# Editing a nanobody against an AsnC/Lrp ligand binding domain

A lone cysteine sits near the end of a helix in the target, a transcription regulator AsnC/Lrp ligand binding domain-containing protein. The binder, a nanobody of 124 residues, started out facing this helix and its neighboring loop and strands. All structures and effects on binding described here were computed by a model, not measured.

Target sequence: MVIGVTMINVVPGQEKATYSELCDLDGVKEVYHVFGEYDFVAVIDVQGLSALNKLVDHIRENKSVTATKTVVGAEL

Starting nanobody: QVQLVESGGGLVQPGGSLRLSCAASGFTSPPKMMAWFRQAPGKEREGVSWLRVKKGRPTYVDSVKDRFTISRHNANNTVYLQMNMLKPEDTAIYYCAANDWIPIEYYEENFDYWGQGTQVTVSS

A model of the two together, with the target as the first chain:
Amino acid sequence: MVIGVTMINVVPGQEKATYSELCDLDGVKEVYHVFGEYDFVAVIDVQGLSALNKLVDHIRENKSVTATKTVVGAEL
Amino acid sequence: QVQLVESGGGLVQPGGSLRLSCAASGFTSPPKMMAWFRQAPGKEREGVSWLRVKKGRPTYVDSVKDRFTISRHNANNTVYLQMNMLKPEDTAIYYCAANDWIPIEYYEENFDYWGQGTQVTVSS
């Protein structure tokens, strides 16, 4: 089980549509609308780093997504 | 085209139970979110429960938490509201609502499709 936190920027005007799409993705546990450098923060819970990378790649393929930055949870 | 039809309302004594149903038809793809709202006499319509269909994740307003359960049967496009330990304050017209998208905020103005409502009356 791997926890990822992905910060996401979207094309201005596409926030509502992209939020809905992100919420529906398998492995995305929560999506938060935030203020600051990024538009959304997605909490990802998947089985292994390979699954995390695939999900982040899928998010980047969305035409409305302009940037992502992912940090991986450090559990001891 | 899209139709939501509520059923299961009625008169019940305090402490009793009712199960509401909402049958959805006419969607080109399954709705992504379904919800129950209610409007008591002389009051504004308020949200009661919400279900993100794909994830099966329910949300409830605090006043009905642990008494009401929202659920969905995948074999038909029907959502249910099981209402237990009913109180006179639960008396209202109950409305089913749905979207083919998931809103950031679950306000009534963010729901595109609505049923006609079913009356629930809780009185001694």

Numbering runs sequentially along each chain and follows no antibody scheme. Each design was made from the best design so far and compared with it, and edits were carried forward only where stated.

## R52M

Applied to the starting nanobody, R52M was predicted to be detrimental to binding. In the binder's CDR2, R52 had packed against the target's C23 and hydrogen bonded to its backbone. Methionine is long and flexible, but its side chain donates no hydrogen bond, which may be why the model could not place this variant confidently.

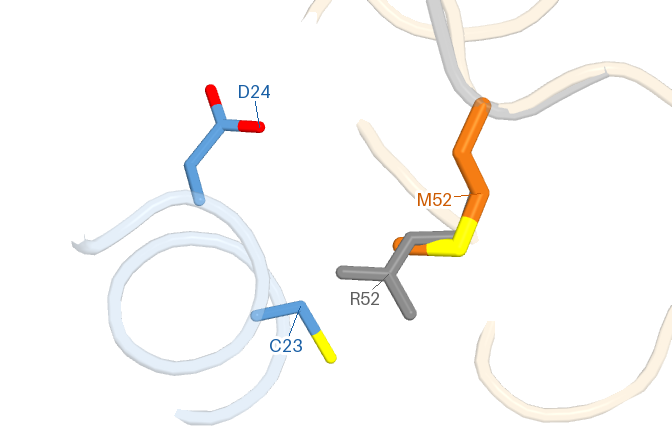
R52M overlaid on the earlier pose near target C23 and D24, with the old side chain gray, the new one orange and target residues blue. Dashes in these pictures mark polar contacts in a single prediction; the description keeps to bonds found in a majority of the models.

## R52T

The design carrying R52T underperformed the starting nanobody in predicted binding, and its placement was uncertain. Threonine can donate a hydrogen bond but is much shorter than arginine. Together with methionine, it suggested that reaching the target's C23 takes both length and a polar tip.

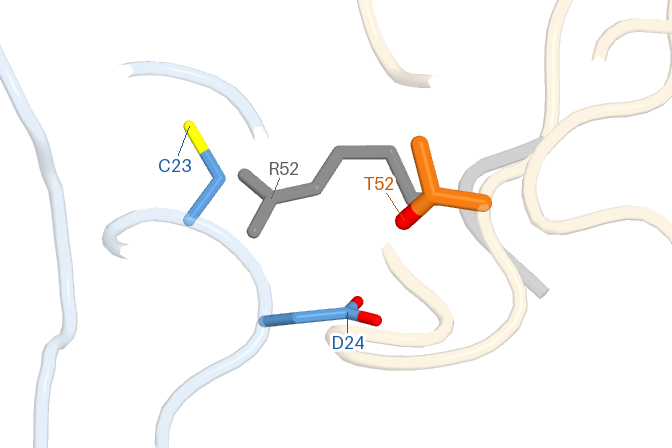
R52T overlaid on the earlier pose, with target C23 and D24.

## K32Y + W101L

With K32Y + W101L, predicted affinity worsened. The binder's K32, in CDR1, had packed against target D24 and formed a salt bridge with it, while W101, in CDR3, only grazed target S20. No reliable pose emerged. Losing the charge pair is a plausible cause, but neither edit was tested alone.

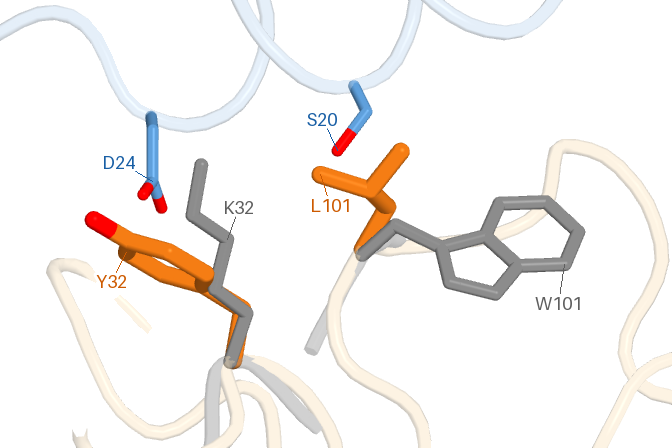
K32Y + W101L overlaid on the earlier pose, with target S20 and D24.

## I104L + N110T

Predicted affinity for I104L + N110T was compromised. Both positions lie in CDR3, where I104 had rested against target Y19 and H33 and N110 had made no lasting contact. Leucine branches differently and may have fitted those rings less well, though the pose was uncertain and N110T could also have contributed.

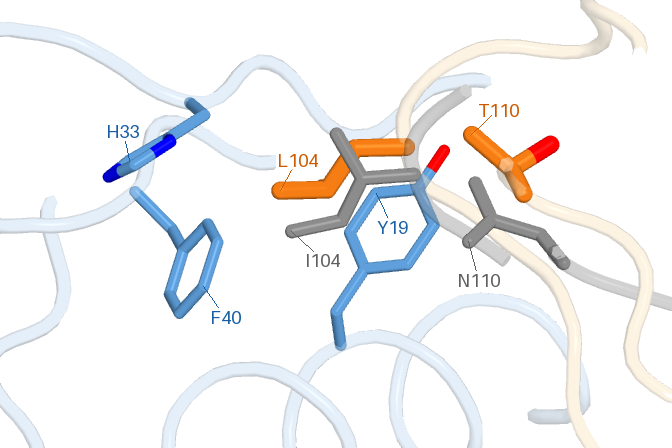
I104L + N110T, with target Y19, H33 and F40.

## I104W

In the model, I104W appeared to boost binding. Isoleucine had reached only target Y19 and H33. Tryptophan kept both and added E15 and K16 on the helix and F40 on a strand. Its broad indole ring probably covered more of this aromatic patch, along with the carbon stretches of the charged side chains. The edit was carried forward.

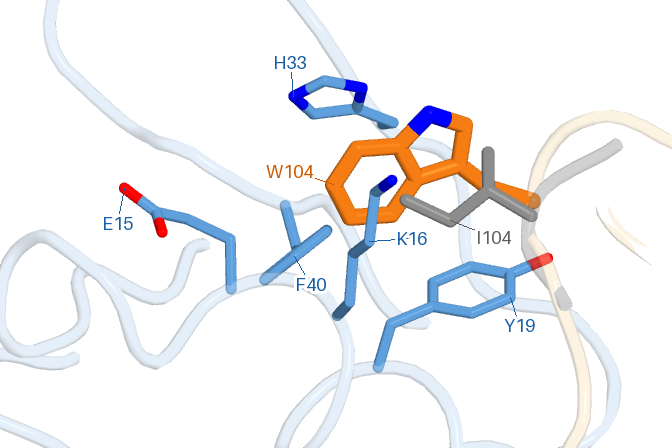
I104W, with target E15, K16, Y19, H33 and F40.

## I102V

I102V was predicted to be strongly detrimental to binding. The binder's I102, in CDR3, had packed against target S20 and C23, and its backbone hydrogen bonded to S20. Valine is only one carbon smaller, yet it gave no dependable pose. Close packing against the helix may be what holds that backbone bond in position.

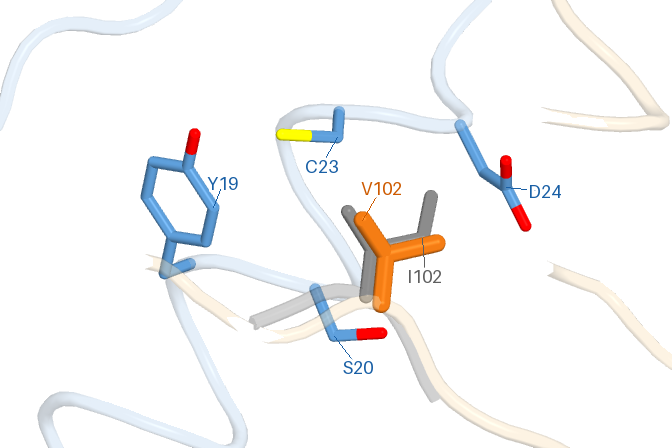
I102V overlaid on the earlier pose, with target Y19, S20, C23 and D24.

## R57H + W104L

The design carrying R57H + W104L fell far short of the best design so far in predicted binding. It gave up the arginine in CDR2 that formed a salt bridge with target E30, as well as the indole covering the aromatic patch. The model found no convincing placement, and this design alone could not separate the two effects.

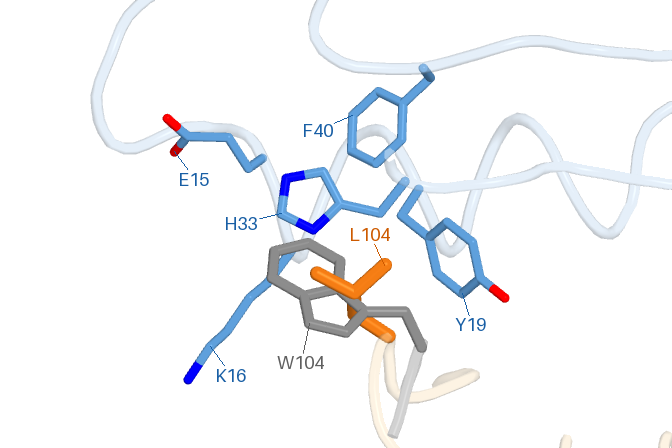
The W104L edit of this pair, with target E15, K16, Y19, H33 and F40.

## I102R + P103A

With I102R + P103A, predicted affinity worsened sharply, and the pose was unresolved. Arginine put a long, charged side chain where isoleucine had fitted against target S20 and C23. P103 had only brushed target Y19, but proline restricts the backbone, so alanine may have loosened CDR3. Either edit could have been responsible.

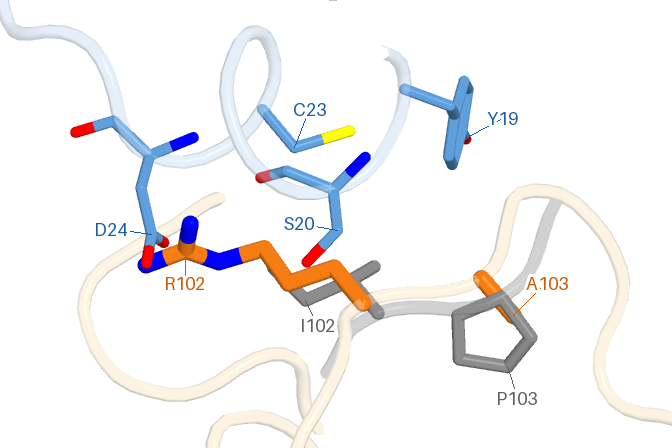
I102R + P103A overlaid on the earlier pose, with target Y19, S20, C23 and D24.

## W104L

Predicted affinity for W104L alone was severely compromised. Tryptophan had spanned the target from E15 and K16 to F40, whereas the leucine variant could not be placed with confidence. This edit was therefore enough for a large loss without R57H, suggesting that hydrophobicity cannot stand in for the ring's size and shape.

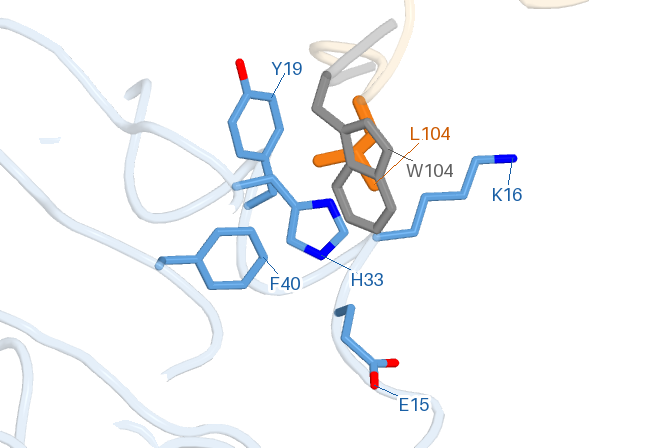
W104L, with target E15, K16, Y19, H33 and F40.

## P31I + W101Q

P31I + W101Q appeared to boost binding in the model. In CDR1, neither proline nor isoleucine at position 31 held a steady target contact. Q101 packed against target S20, which tryptophan had hardly touched, while the binder's K54 lost its salt bridge with target D26. A slimmer, polar side chain may suit this part of the helix, but P31I could have acted through loop shape. Both edits were carried forward.

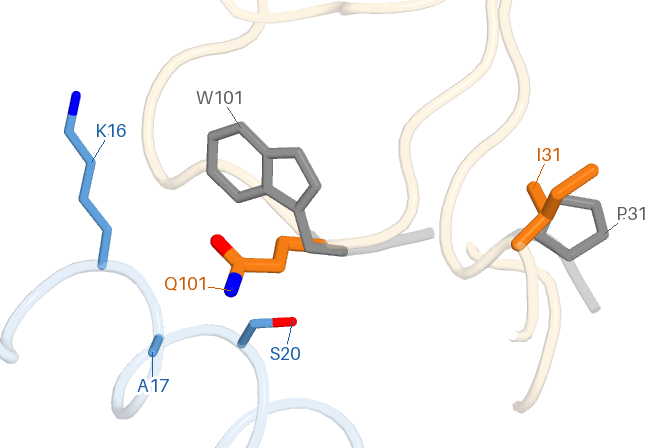
P31I + W101Q, with target K16, A17 and S20.

## K55S

K55S was predicted to be highly detrimental to binding. From CDR2, K55 had hydrogen bonded to the backbone of target C23, L25 and V28 and packed against D24. A lysine's charged tip suits the carbonyl oxygens exposed where a helix turns into a loop. Serine was probably too short to gather them, and no trustworthy pose was found.

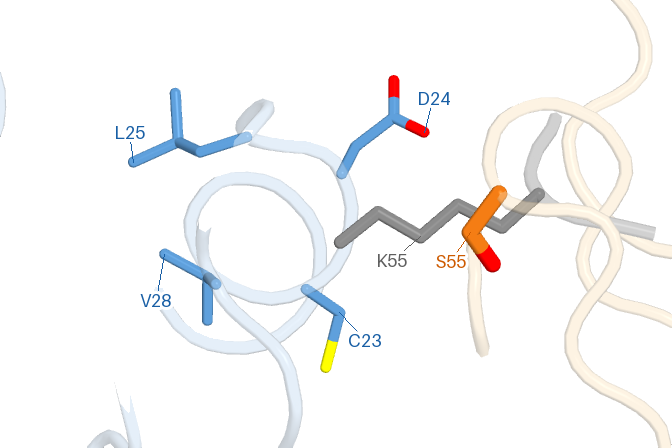
K55S, with target C23, D24, L25 and V28.

## R57I

The design carrying R57I outperformed the best design so far in predicted binding. The salt bridge with target E30 disappeared, and isoleucine made no steady contact in its place. Elsewhere, the binder's W104 gained a hydrogen bond to target H33. Exposed salt bridges often contribute little, and the nanobody may have settled differently without this one, though the contacts at position 57 do not explain the gain. The edit was carried forward.

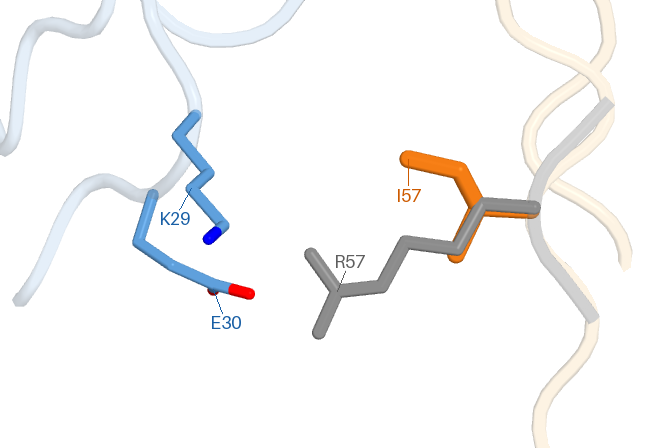
R57I, with target K29 and E30.

## R52L + W104D

With R52L + W104D, predicted affinity dropped steeply, and the binder's position became uncertain. Leucine could not supply arginine's hydrogen bond to target C23. Aspartate replaced the indole with a small negative group facing aromatic rings and target E15. Both edits plausibly hurt, in unknown shares.

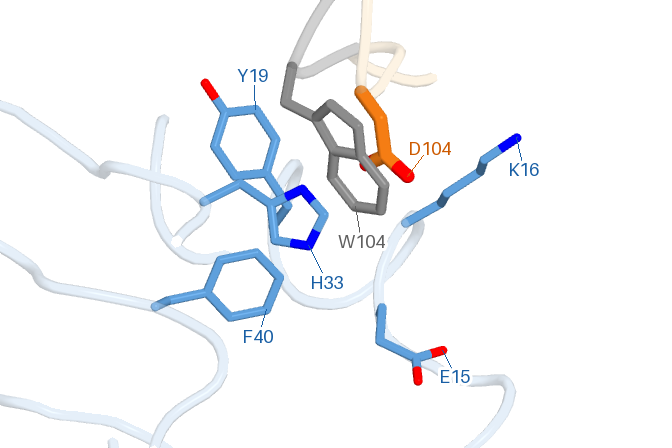
The W104D edit of this pair overlaid on the earlier pose, with target E15, K16, Y19, H33 and F40.

## K32P + Q101N

Predicted affinity for K32P + Q101N was badly compromised. Proline lost the salt bridge with target D24 and only skimmed S20 and D24. The shorter asparagine kept glutamine's contact with S20 but not the one it had by then made with A17. In CDR2, R52 also stopped packing on target C23, and K54 lost its hydrogen bond to the D24 backbone. The disturbance thus spread beyond the edited loops, though it cannot be assigned to one edit.

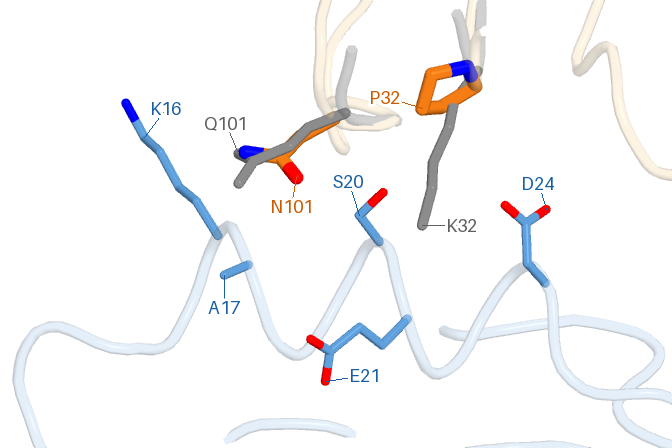
K32P + Q101N, with target K16, A17, S20, E21 and D24.

## W104L

Made on the design that now included P31I, W101Q and R57I, W104L appeared to compromise binding in the model. The loss was smaller than before, and a pose survived. Leucine still packed on target Y19 and H33 but lost E15, K16, F40 and the hydrogen bond to H33, consistent with a side chain too small for the patch.

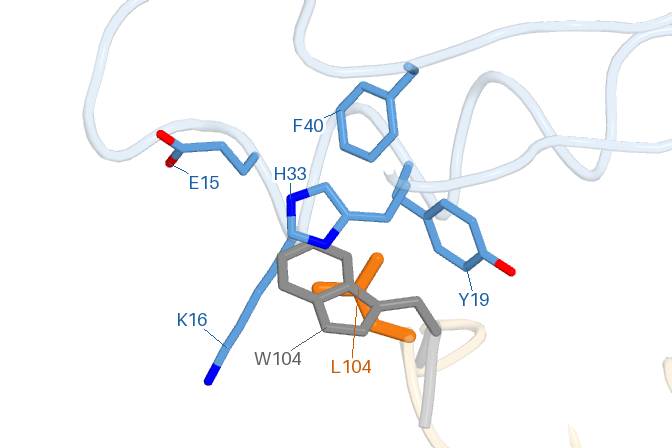
W104L, with target E15, K16, Y19, H33 and F40.

## K32I + W104N

K32I + W104N was predicted to be very detrimental to binding and yielded no credible pose. Isoleucine had no charge to pair with target D24. Asparagine can donate a hydrogen bond, as the indole did to target H33, but offers little packing surface. The two effects could not be told apart.

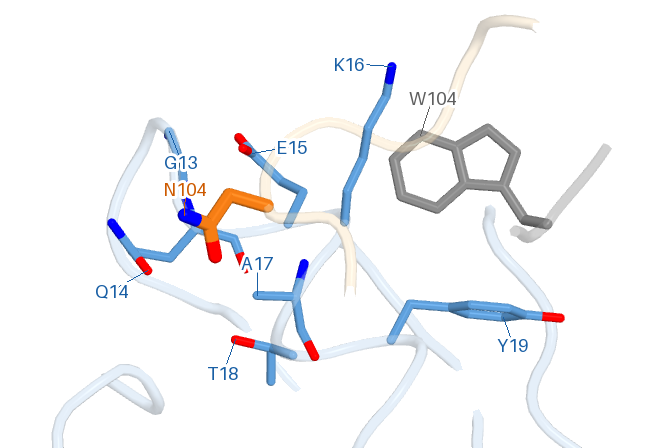
The W104N edit of this pair overlaid on the earlier pose, with target residues G13 through Y19.

## W104P

The design carrying W104P underperformed the best design so far in predicted binding. Of tryptophan's contacts, proline kept only the packing on target Y19. Its compact ring folds back onto the backbone and probably could not extend to H33 or F40.

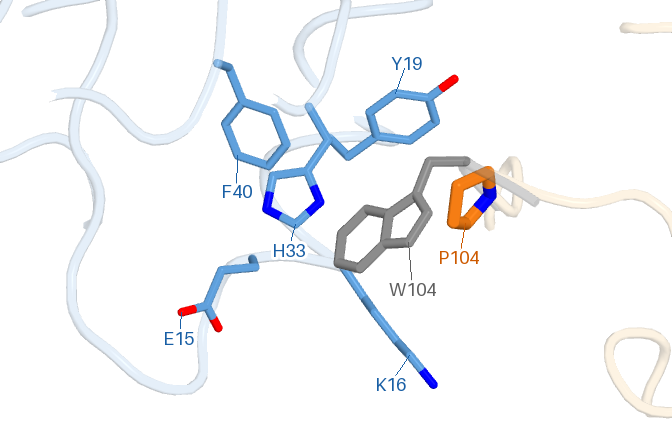
W104P, with target E15, K16, Y19, H33 and F40.

## Q101I + W104L

With Q101I + W104L, predicted affinity worsened greatly. I101 touched target S20 but lost A17, and L104 again reached only Y19 and H33. W104L alone had cost less on the same design, so Q101I probably added to the loss, perhaps because isoleucine lacks glutamine's reach.

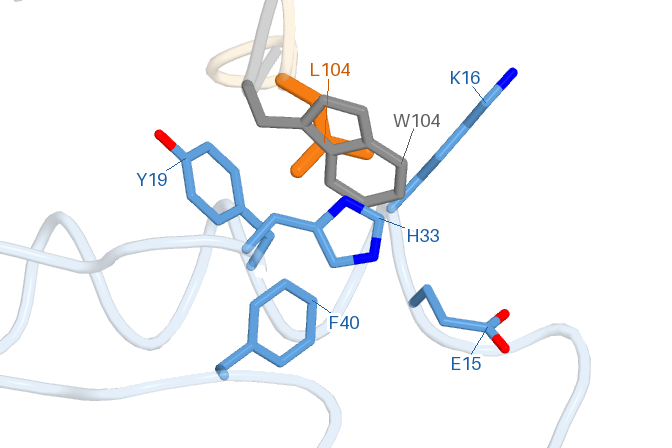
The W104L edit of this pair, with target E15, K16, Y19, H33 and F40.

## What this target wants from a binder

The best design overall carried P31I + R57I + W101Q + I104W. It had a confidently modelled interface and was predicted to bind far better than the starting nanobody.

Final nanobody: QVQLVESGGGLVQPGGSLRLSCAASGFTSPIKMMAWFRQAPGKEREGVSWLRVKKGIPTYVDSVKDRFTISRHNANNTVYLQMNMLKPEDTAIYYCAANDQIPWEYYEENFDYWGQGTQVTVSS

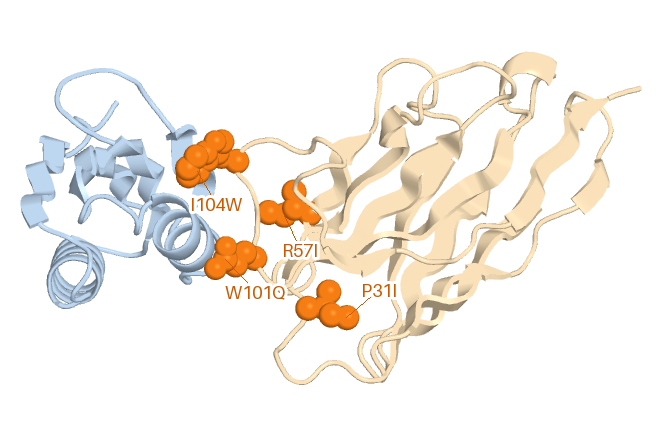
The whole final complex, with the target pale blue, the binder pale orange and side chains that differ from the start as orange spheres.

In CDR3, the predictions favor tryptophan at binder position 104, covering target E15, K16, Y19, H33 and F40 and hydrogen bonding to H33. They favor isoleucine at 102, fitted against target S20 and C23. Glutamine at 101 appears to suit target A17 and S20, although its benefit was never separated from that of P31I.

Around the end of the target's helix, the predictions favor long, positively charged side chains. The binder's R52 and K55 bond to backbone from C23 into the following loop, and replacing either alone lowered predicted binding. K32 pairs with target D24 and K54 bonds to its backbone, but the evidence is weaker there, since K32 was only edited in pairs and K54 never was.

The edits to avoid, on these predictions, are those that shrink position 104, trim I102 or remove the long hydrogen bond donors at 52 and 55. The salt bridges to target D26 and E30 appear dispensable, since designs that lost them still improved in the model.